# Mutating a minibinder against a Kribbella acetyltransferase

The target is a putative GNAT family acetyltransferase from Kribbella.

Target sequence: MDNDDVTVADAPEHHRYEARDASGALMGIATYRRTSDHITFLHTETMPEFQGRGVAGKVARQSLEDARAAGIKVRPACPYYIQYFEKHPEYADLLEGVAS

Starting binder: SEEELYKEAEKEIEELAKEAEKYGFDKEEVKEILESNLRSFRRFGLSLDRFRENLEDFKEYYKILYEEAKKEAER

Co-folded model of the target and the binder:
């Protein structure tokens, strides 16, 4: 198994983004609440057997690229997303409530 | 004071965790998630009032999960 087999997808029926390996095993999640104009990321979790593989970063990147494409703002409620925005200022324009 | 706001946030975390427990979630796990969020708000210099506003989103999240699981079980 290699790190490039991580697939990140929105699972709106579960109110979360999911990262899965090639076998379909759940590697990690980012749970959210979504409205028509913003998405709030509440909690990030990486399954114990997949920790240390950059799963949370891959989930954050995909979910933020999706938000940009959809023209919606992001509220980073969970610590991982807060730190991710600090480390990746190219996404700062997506922040809800910080630029205000 | 910031100390008073922090103590109020801790009380609200406890209340939310108890509410989530009614929905079948583990109270201590929910508390740890919310306390981790609170600590991060302080660590990054973010307003504690913003953390407290986020609590409504957490409450709705757990409620929605419970209601959807209940509806699925009734099918």
């Amino acid at each position: 198994m290699d790190n490039d087999d991580v697939t990140v997808a929105d699972a709106p029926e579960h109110h979360r983004y999911e990262a899965r390996d090639a076998s379909g095993a759940l590697m990690g999640i980012a749970t959210y609440r979504r409205t028509s104009d913003h998405i709030t990321f509440l909690h990030t979790e990486t399954m114990p057997e997949f920790q240390g593989r950059g799963v949370a970063g891959k989930v954050a990147r995909q979910s933020l690229e999706d938000a940009r494409a959809a023209g919606i703002k992001v509220r980073p409620a969970c610590p991982y997303y807060i730190q991710y925005f600090e480390k990746h200022p190219e996404y700062a324009d997506l922040l809800e409530g910080v630029a205000s | 004071s910031e100390e008073e706001l922090y103590k109020e946030a801790e009380k609200e975390i406890e209340e939310l965790a108890k509410e989530a427990e009614k929905y079948g979630f583990d109270k201590e796990e929910v508390k740890e998630i919310l306390e981790s969020n609170l600590r991060s708000f302080r660590r990054f210099g973010l307003s504690l009032d913003r953390f407290r506003e986020n609590l409504e989103d957490f409450k709705e999240y757990y409620k929605i999960l419970y209601e959807e699981a209940k509806k699925e079980a009734e099918r």

All structures here were computed, and each outcome comes from comparing predicted interface scores, not from measurement.

## Phe41→Asn/Asn54→Pro/Asp57→Ser

In the starting binder, the first baseline, Phe41 touched target Ile82, Asn54 hydrogen-bonded to target Arg75, and Asp57 formed a salt bridge with target Arg33. The design was inferior by the score and could not be placed reliably. It gave up a ring and a charge while putting proline inside a helix, and any of these could be responsible.

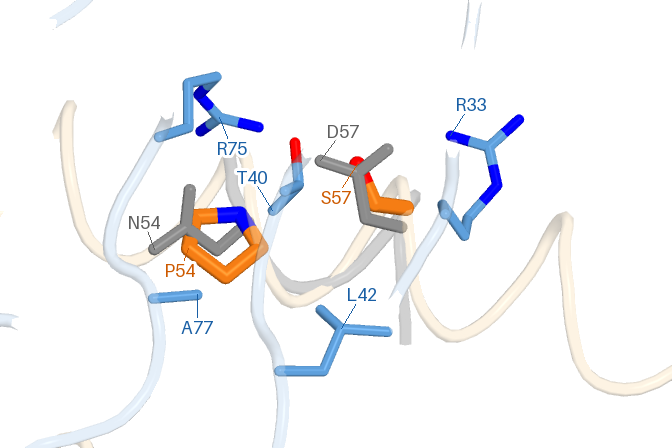
Asp57→Ser and Asn54→Pro overlaid on the earlier pose near target Arg33, Arg75 and Ala77, with old side chains gray, new ones orange and target residues blue. Dashes in these pictures mark polar contacts in a single prediction; only those that persist from model to model count as bonds in the text.

## Phe41→Tyr

This mutation added a hydroxyl to the ring lying against target Ile82. It was predicted to be beneficial and became the baseline. Tyr41 kept that contact, reached target Ala77 and Pro79, and hydrogen-bonded to the Ala77 backbone. Tyrosine probably suits a spot where nonpolar surface borders exposed backbone.

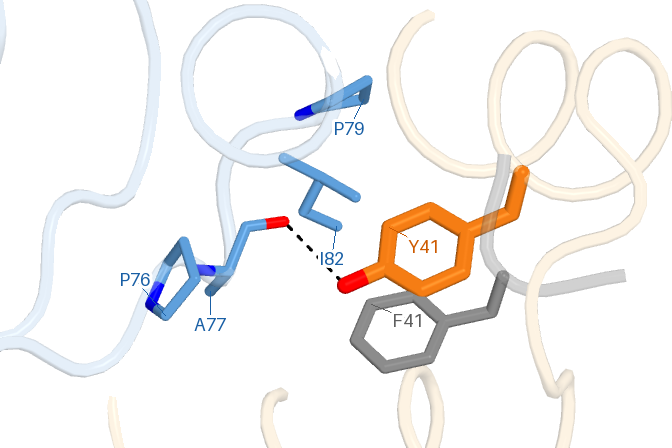
Phe41→Tyr beside target Ala77, Pro79 and Ile82.

## Asn37→Ser/Arg50→Asn/Glu53→Pro

Binder Asn37 touched target Pro79 and hydrogen-bonded to the backbone of target Leu42, while Arg50 and Glu53 had no stable partners. The design was far superior by the score, and all three mutations were carried forward.

Ser37 now bonded to the target's Ala77 backbone, as Tyr41 ceased to. Pro53 only grazed target Arg75, and binder Asp57 gained a hydrogen bond to target His38. The smaller serine may let the helix sit more snugly, though its share of the gain is unknown.

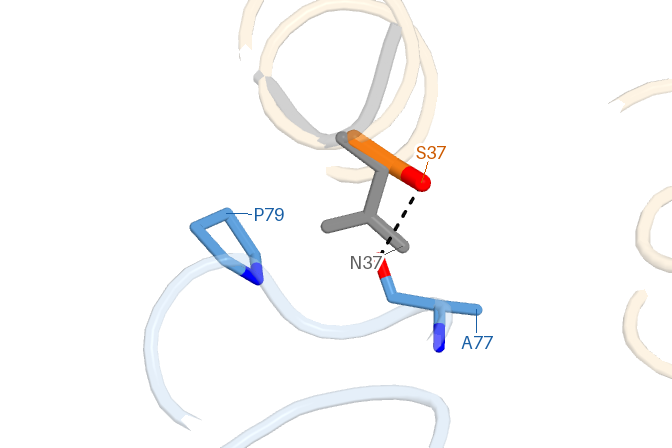
Asn37→Ser near target Ala77 and Pro79, with the old binder overlaid on the new pose.

## Ser40→Ile/Pro53→Asp/Ile64→Gly

Binder Ser40, Pro53 and Ile64 met target Pro79, Arg75 and His15, respectively. The combination was predicted to be strongly deleterious, and no convincing complex emerged. Isoleucine may crowd Pro79, while glycine removes a packing side chain and tends to loosen helices.

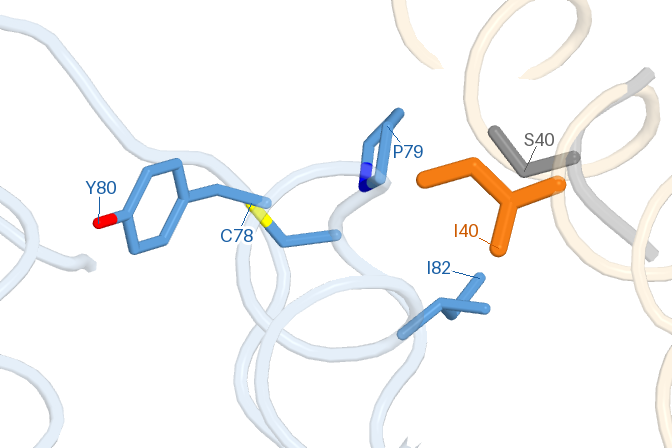
Ser40→Ile overlaid on the earlier pose near target Pro79 and Ile82.

## Ser37→Val/Ser40→Val

These binder serines supplied the bond to the target's Ala77 backbone and a contact with its Pro79. With two valines, the design was far inferior by the score and its placement was uncertain. Valine lacks a hydroxyl, and its branch may not fit so close to the target.

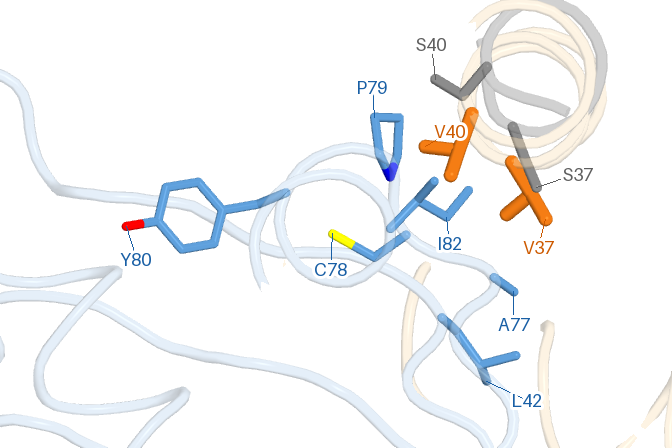
Ser37→Val and Ser40→Val overlaid on the earlier pose near target Ala77 and Pro79.

## Leu46→Tyr/Asn54→Ile

Leu46, in a binder loop, brushed target Ile82, and Asn54 rested on target Ala77. The pair was predicted to be beneficial and joined the baseline. Tyr46 lay against target Pro76 and Ile82, while Ile54 touched target Arg75 and Ala77. Both plausibly cover more nonpolar surface, which can include an arginine's carbon chain.

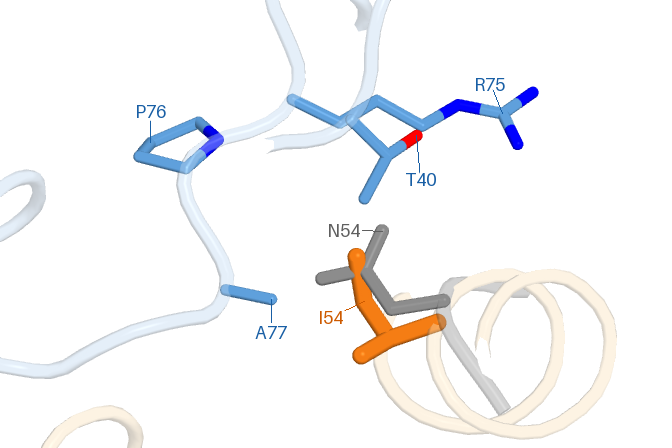
Asn54→Ile beside target Arg75 and Ala77.

## Ile33→His/Pro53→Glu

Binder Ile33 leaned on target His43, and Pro53 sat at the edge of target Arg75. This design proved far inferior by the score. Yet His33 added a hydrogen bond to the target's Leu42 backbone, and Glu53 formed a salt bridge with Arg75. Binder Tyr61 and Glu68 lost their packing against target His15, which the new polar contacts may not have offset.

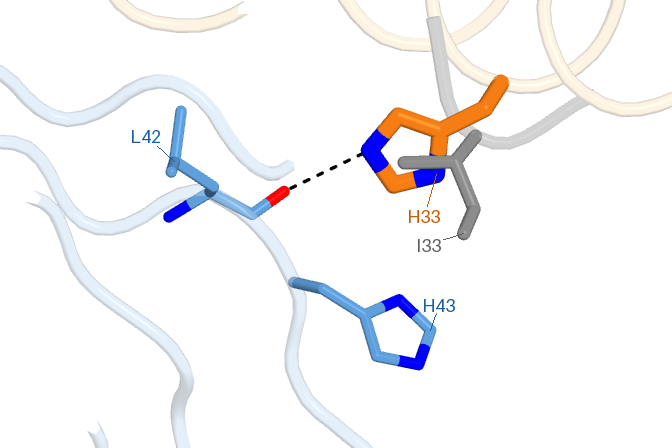
Ile33→His beside target Leu42 and His43.

## Tyr41→Phe/Asp57→Glu

Binder Tyr41 touched target Ile82, while Asp57 bridged target Arg33 and Arg75 and hydrogen-bonded to Thr40. Together these conservative mutations were predicted to be strongly deleterious.

Phe41 still touched Ile82 and Glu57 kept both salt bridges, though its hydrogen bond went to target His38. Binder Tyr61 again left target His15. Reversing the helpful tyrosine mutation may have contributed, but the contacts hardly explain so large a drop.

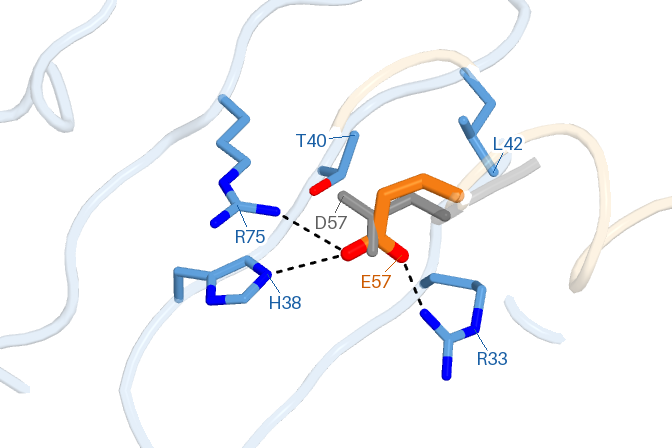
Asp57→Glu among target Arg33, His38, Thr40 and Arg75.

## Phe44→Trp/Tyr61→Arg/Glu68→Asn

Binder Phe44 covered target Ile82, Gln83 and Glu86. Tyr61 spanned target His15, Thr31 and Leu42, and Glu68 hydrogen-bonded to His15. By the score, the result was far inferior.

The binder shifted: Trp44 lost Gln83, Arg61 kept only Leu42, and Asn68 found no lasting partner. Binder Ile64 also left His15. Losing that patch probably hurt, and arginine may be unwelcome near target Arg33.

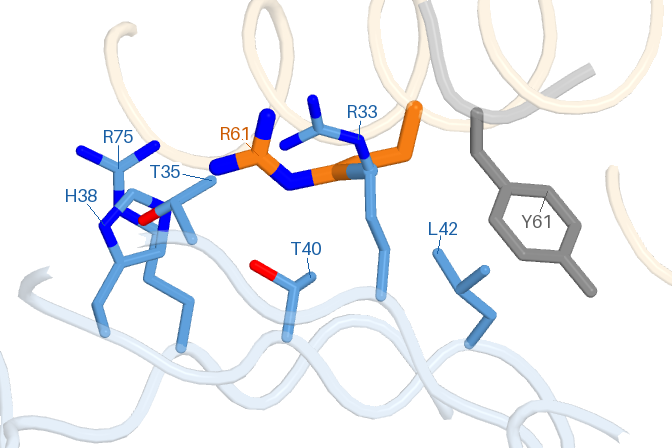
Tyr61→Arg near target Arg33, Leu42 and Arg75, with the old binder overlaid on the new pose.

## Pro53→Leu/Phe58→Met/Glu60→Phe

Binder Pro53 skimmed target Arg75, Phe58 sat against target Leu42 and Ala77, and Glu60 touched target Arg33. The mutations were predicted to be highly deleterious, leaving no trustworthy binding geometry. Flexible methionine may be a poor substitute for the ring, although either other mutation could be the cause.

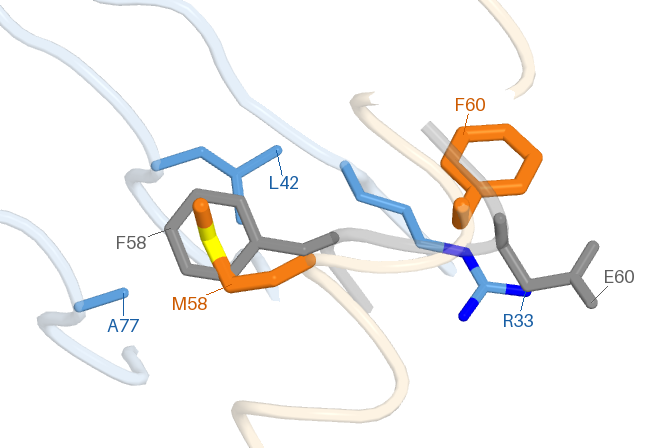
Phe58→Met and Glu60→Phe near target Arg33, Leu42 and Ala77.

## Ser40→Ala/Glu60→Gln

Binder Ser40 contacted target Pro79, and Glu60 lay along target Arg33. The design was superior by the score and became the baseline. Both replacements kept the same partners, so contacts do not explain the gain. Alanine may help by staying small, favoring the helix and offering Pro79 a nonpolar face.

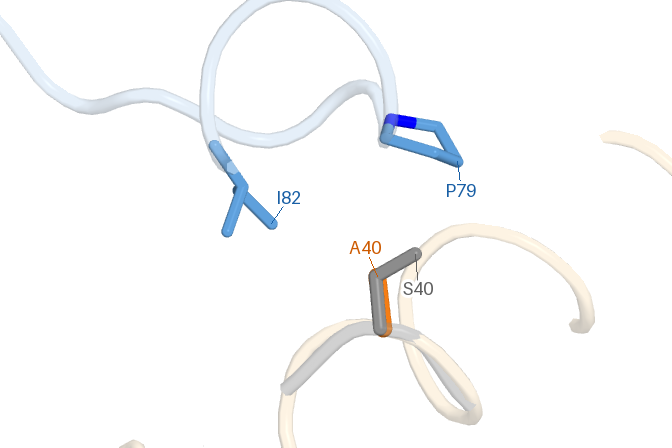
Ser40→Ala beside target Pro79 and Ile82.

## Ala69→Arg/Lys71→Ala

Neither binder residue made persistent contact with the target. The pair was predicted to be neutral and was not kept. The replacements also stayed clear of the target, which likely explains the indifference.

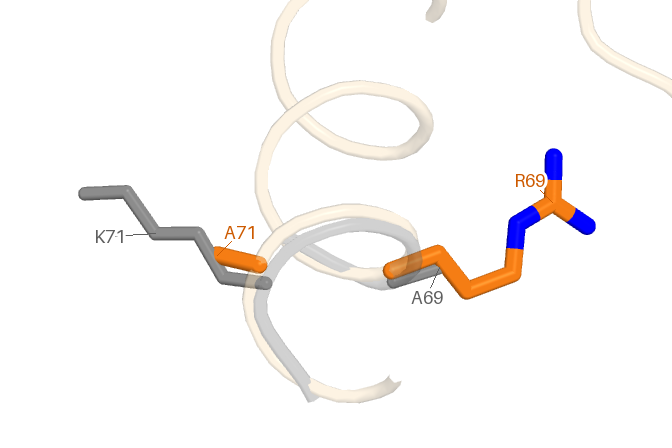
Ala69→Arg and Lys71→Ala, with no target residue close enough to draw.

## Gln60→Asp

Binder Gln60 rested against target Arg33. Aspartate left the score about level, so the baseline stood. Asp60 touched Arg33 without forming a salt bridge, and binder Ile64 gained contact there too. Meanwhile, Asp57 lost its bridge to Arg33, and Asn50 lost a hydrogen bond to the target's Gly97 backbone. These gains and losses may have canceled.

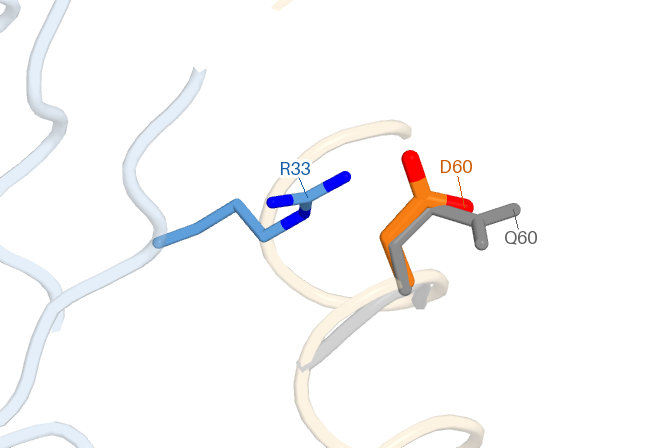
Gln60→Asp beside target Arg33.

## Ser36→Asp/Gln60→Asp

Binder Ser36 made only glancing contact with target Pro79, and Gln60 touched target Arg33. This pairing was predicted to be neutral and was set aside. Asp36 met Pro79 more fully, while binder Asp57 again lost its Arg33 bridge, suggesting that this one bridge is dispensable here.

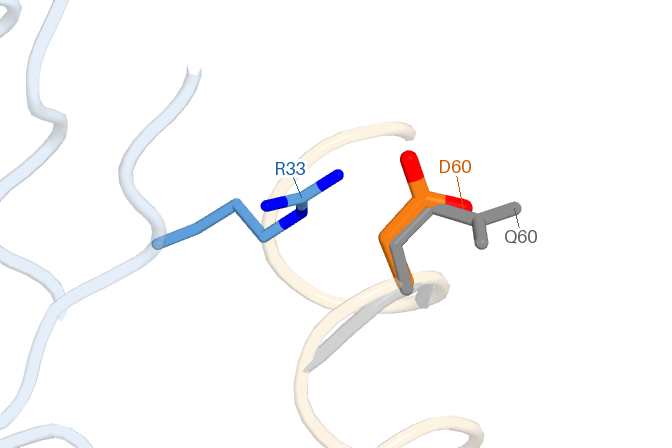
Gln60→Asp, from the double mutant, beside target Arg33.

## Ser37→Phe/Pro53→Val/Glu68→Lys

Binder Ser37 bonded to the target's Ala77 backbone, Pro53 bordered its Arg75, and Glu68 bonded to its His15. The design came out far inferior by the score, without a dependable docked structure. Phenylalanine probably overfills the serine's space, and lysine reverses the charge facing His15.

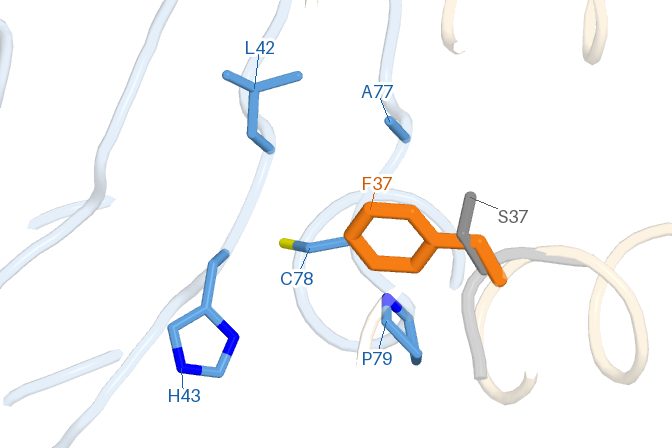
Ser37→Phe overlaid on the earlier pose near target Leu42, Ala77 and Pro79.

## Ser36→Asp

Here the binder serine at the fringe of target Pro79 was mutated alone. The predicted effect was neutral, and serine was retained. Asp36 again made fuller contact with Pro79, apparently too peripheral to matter.

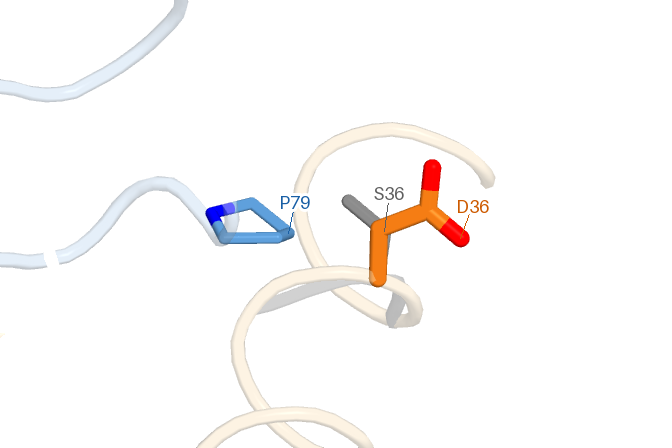
Ser36→Asp beside target Pro79.

## Glu29→Ala/Asp57→Gly/Ile64→Met

Binder Glu29 sat near the like-charged target Glu45. Asp57 engaged target Arg33, His38, Thr40 and Arg75, and Ile64 touched target His15. The trio was predicted to be severely deleterious, with no reliable placement. Any relief of repulsion was probably outweighed by erasing Asp57's network and putting glycine in a helix, though Met64 may have contributed.

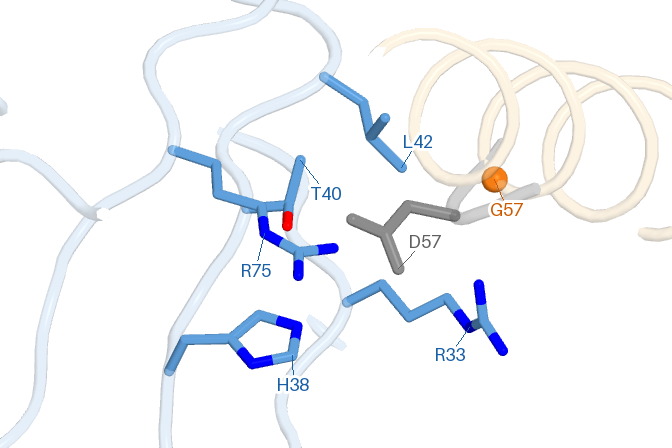
Asp57→Gly among target Arg33, His38, Thr40 and Arg75.

## The final design

The best design was the baseline reached with Ser40→Ala/Glu60→Gln, which also carried Ser37, Tyr41, Tyr46, Asn50, Pro53 and Ile54. It was far superior to the start by the score, with a confidently predicted interface.

Final binder: SEEELYKEAEKEIEELAKEAEKYGFDKEEVKEILESSLRAYRRFGYSLDNFRPILEDFKQYYKILYEEAKKEAER

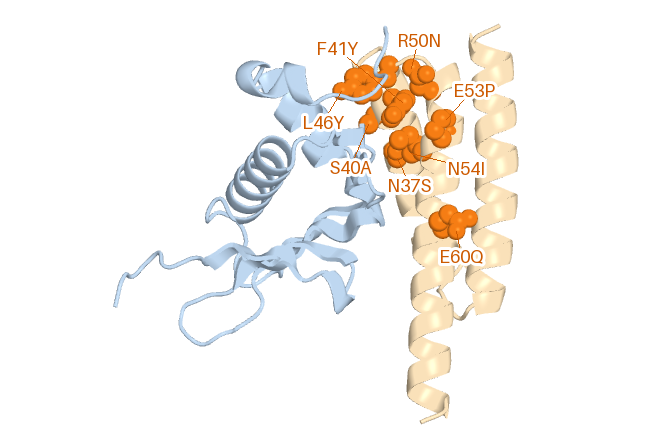
The final complex, with the target pale blue, the binder pale orange and side chains that differ from the start as orange spheres.

## What this target wants

The predictions favor small binder residues facing the target's Ala77 and Pro79: serine at 37 to bond to the backbone, and alanine at 40. Around target Pro76 and Ile82, they favor the aromatic rings of binder Tyr41, Phe44 and Tyr46. Binder Ile33, Ile54 and Phe58 add nonpolar packing against target His43, Ala77 and Leu42.

They also favor a short acid at binder position 57, between target Arg33 and Arg75, and keeping Tyr61, Ile64 and Glu68 against target His15. Binder positions 36, 60, 69 and 71 tolerated some change.

The predictions argue against bulky or branched residues at binder positions 37 and 40, glycine in the contact helix, and trading His15 packing for new polar bonds. Every design that replaced Pro53 also fared much worse. Each of these warnings rests on combined mutations, so none pins the loss on a single residue.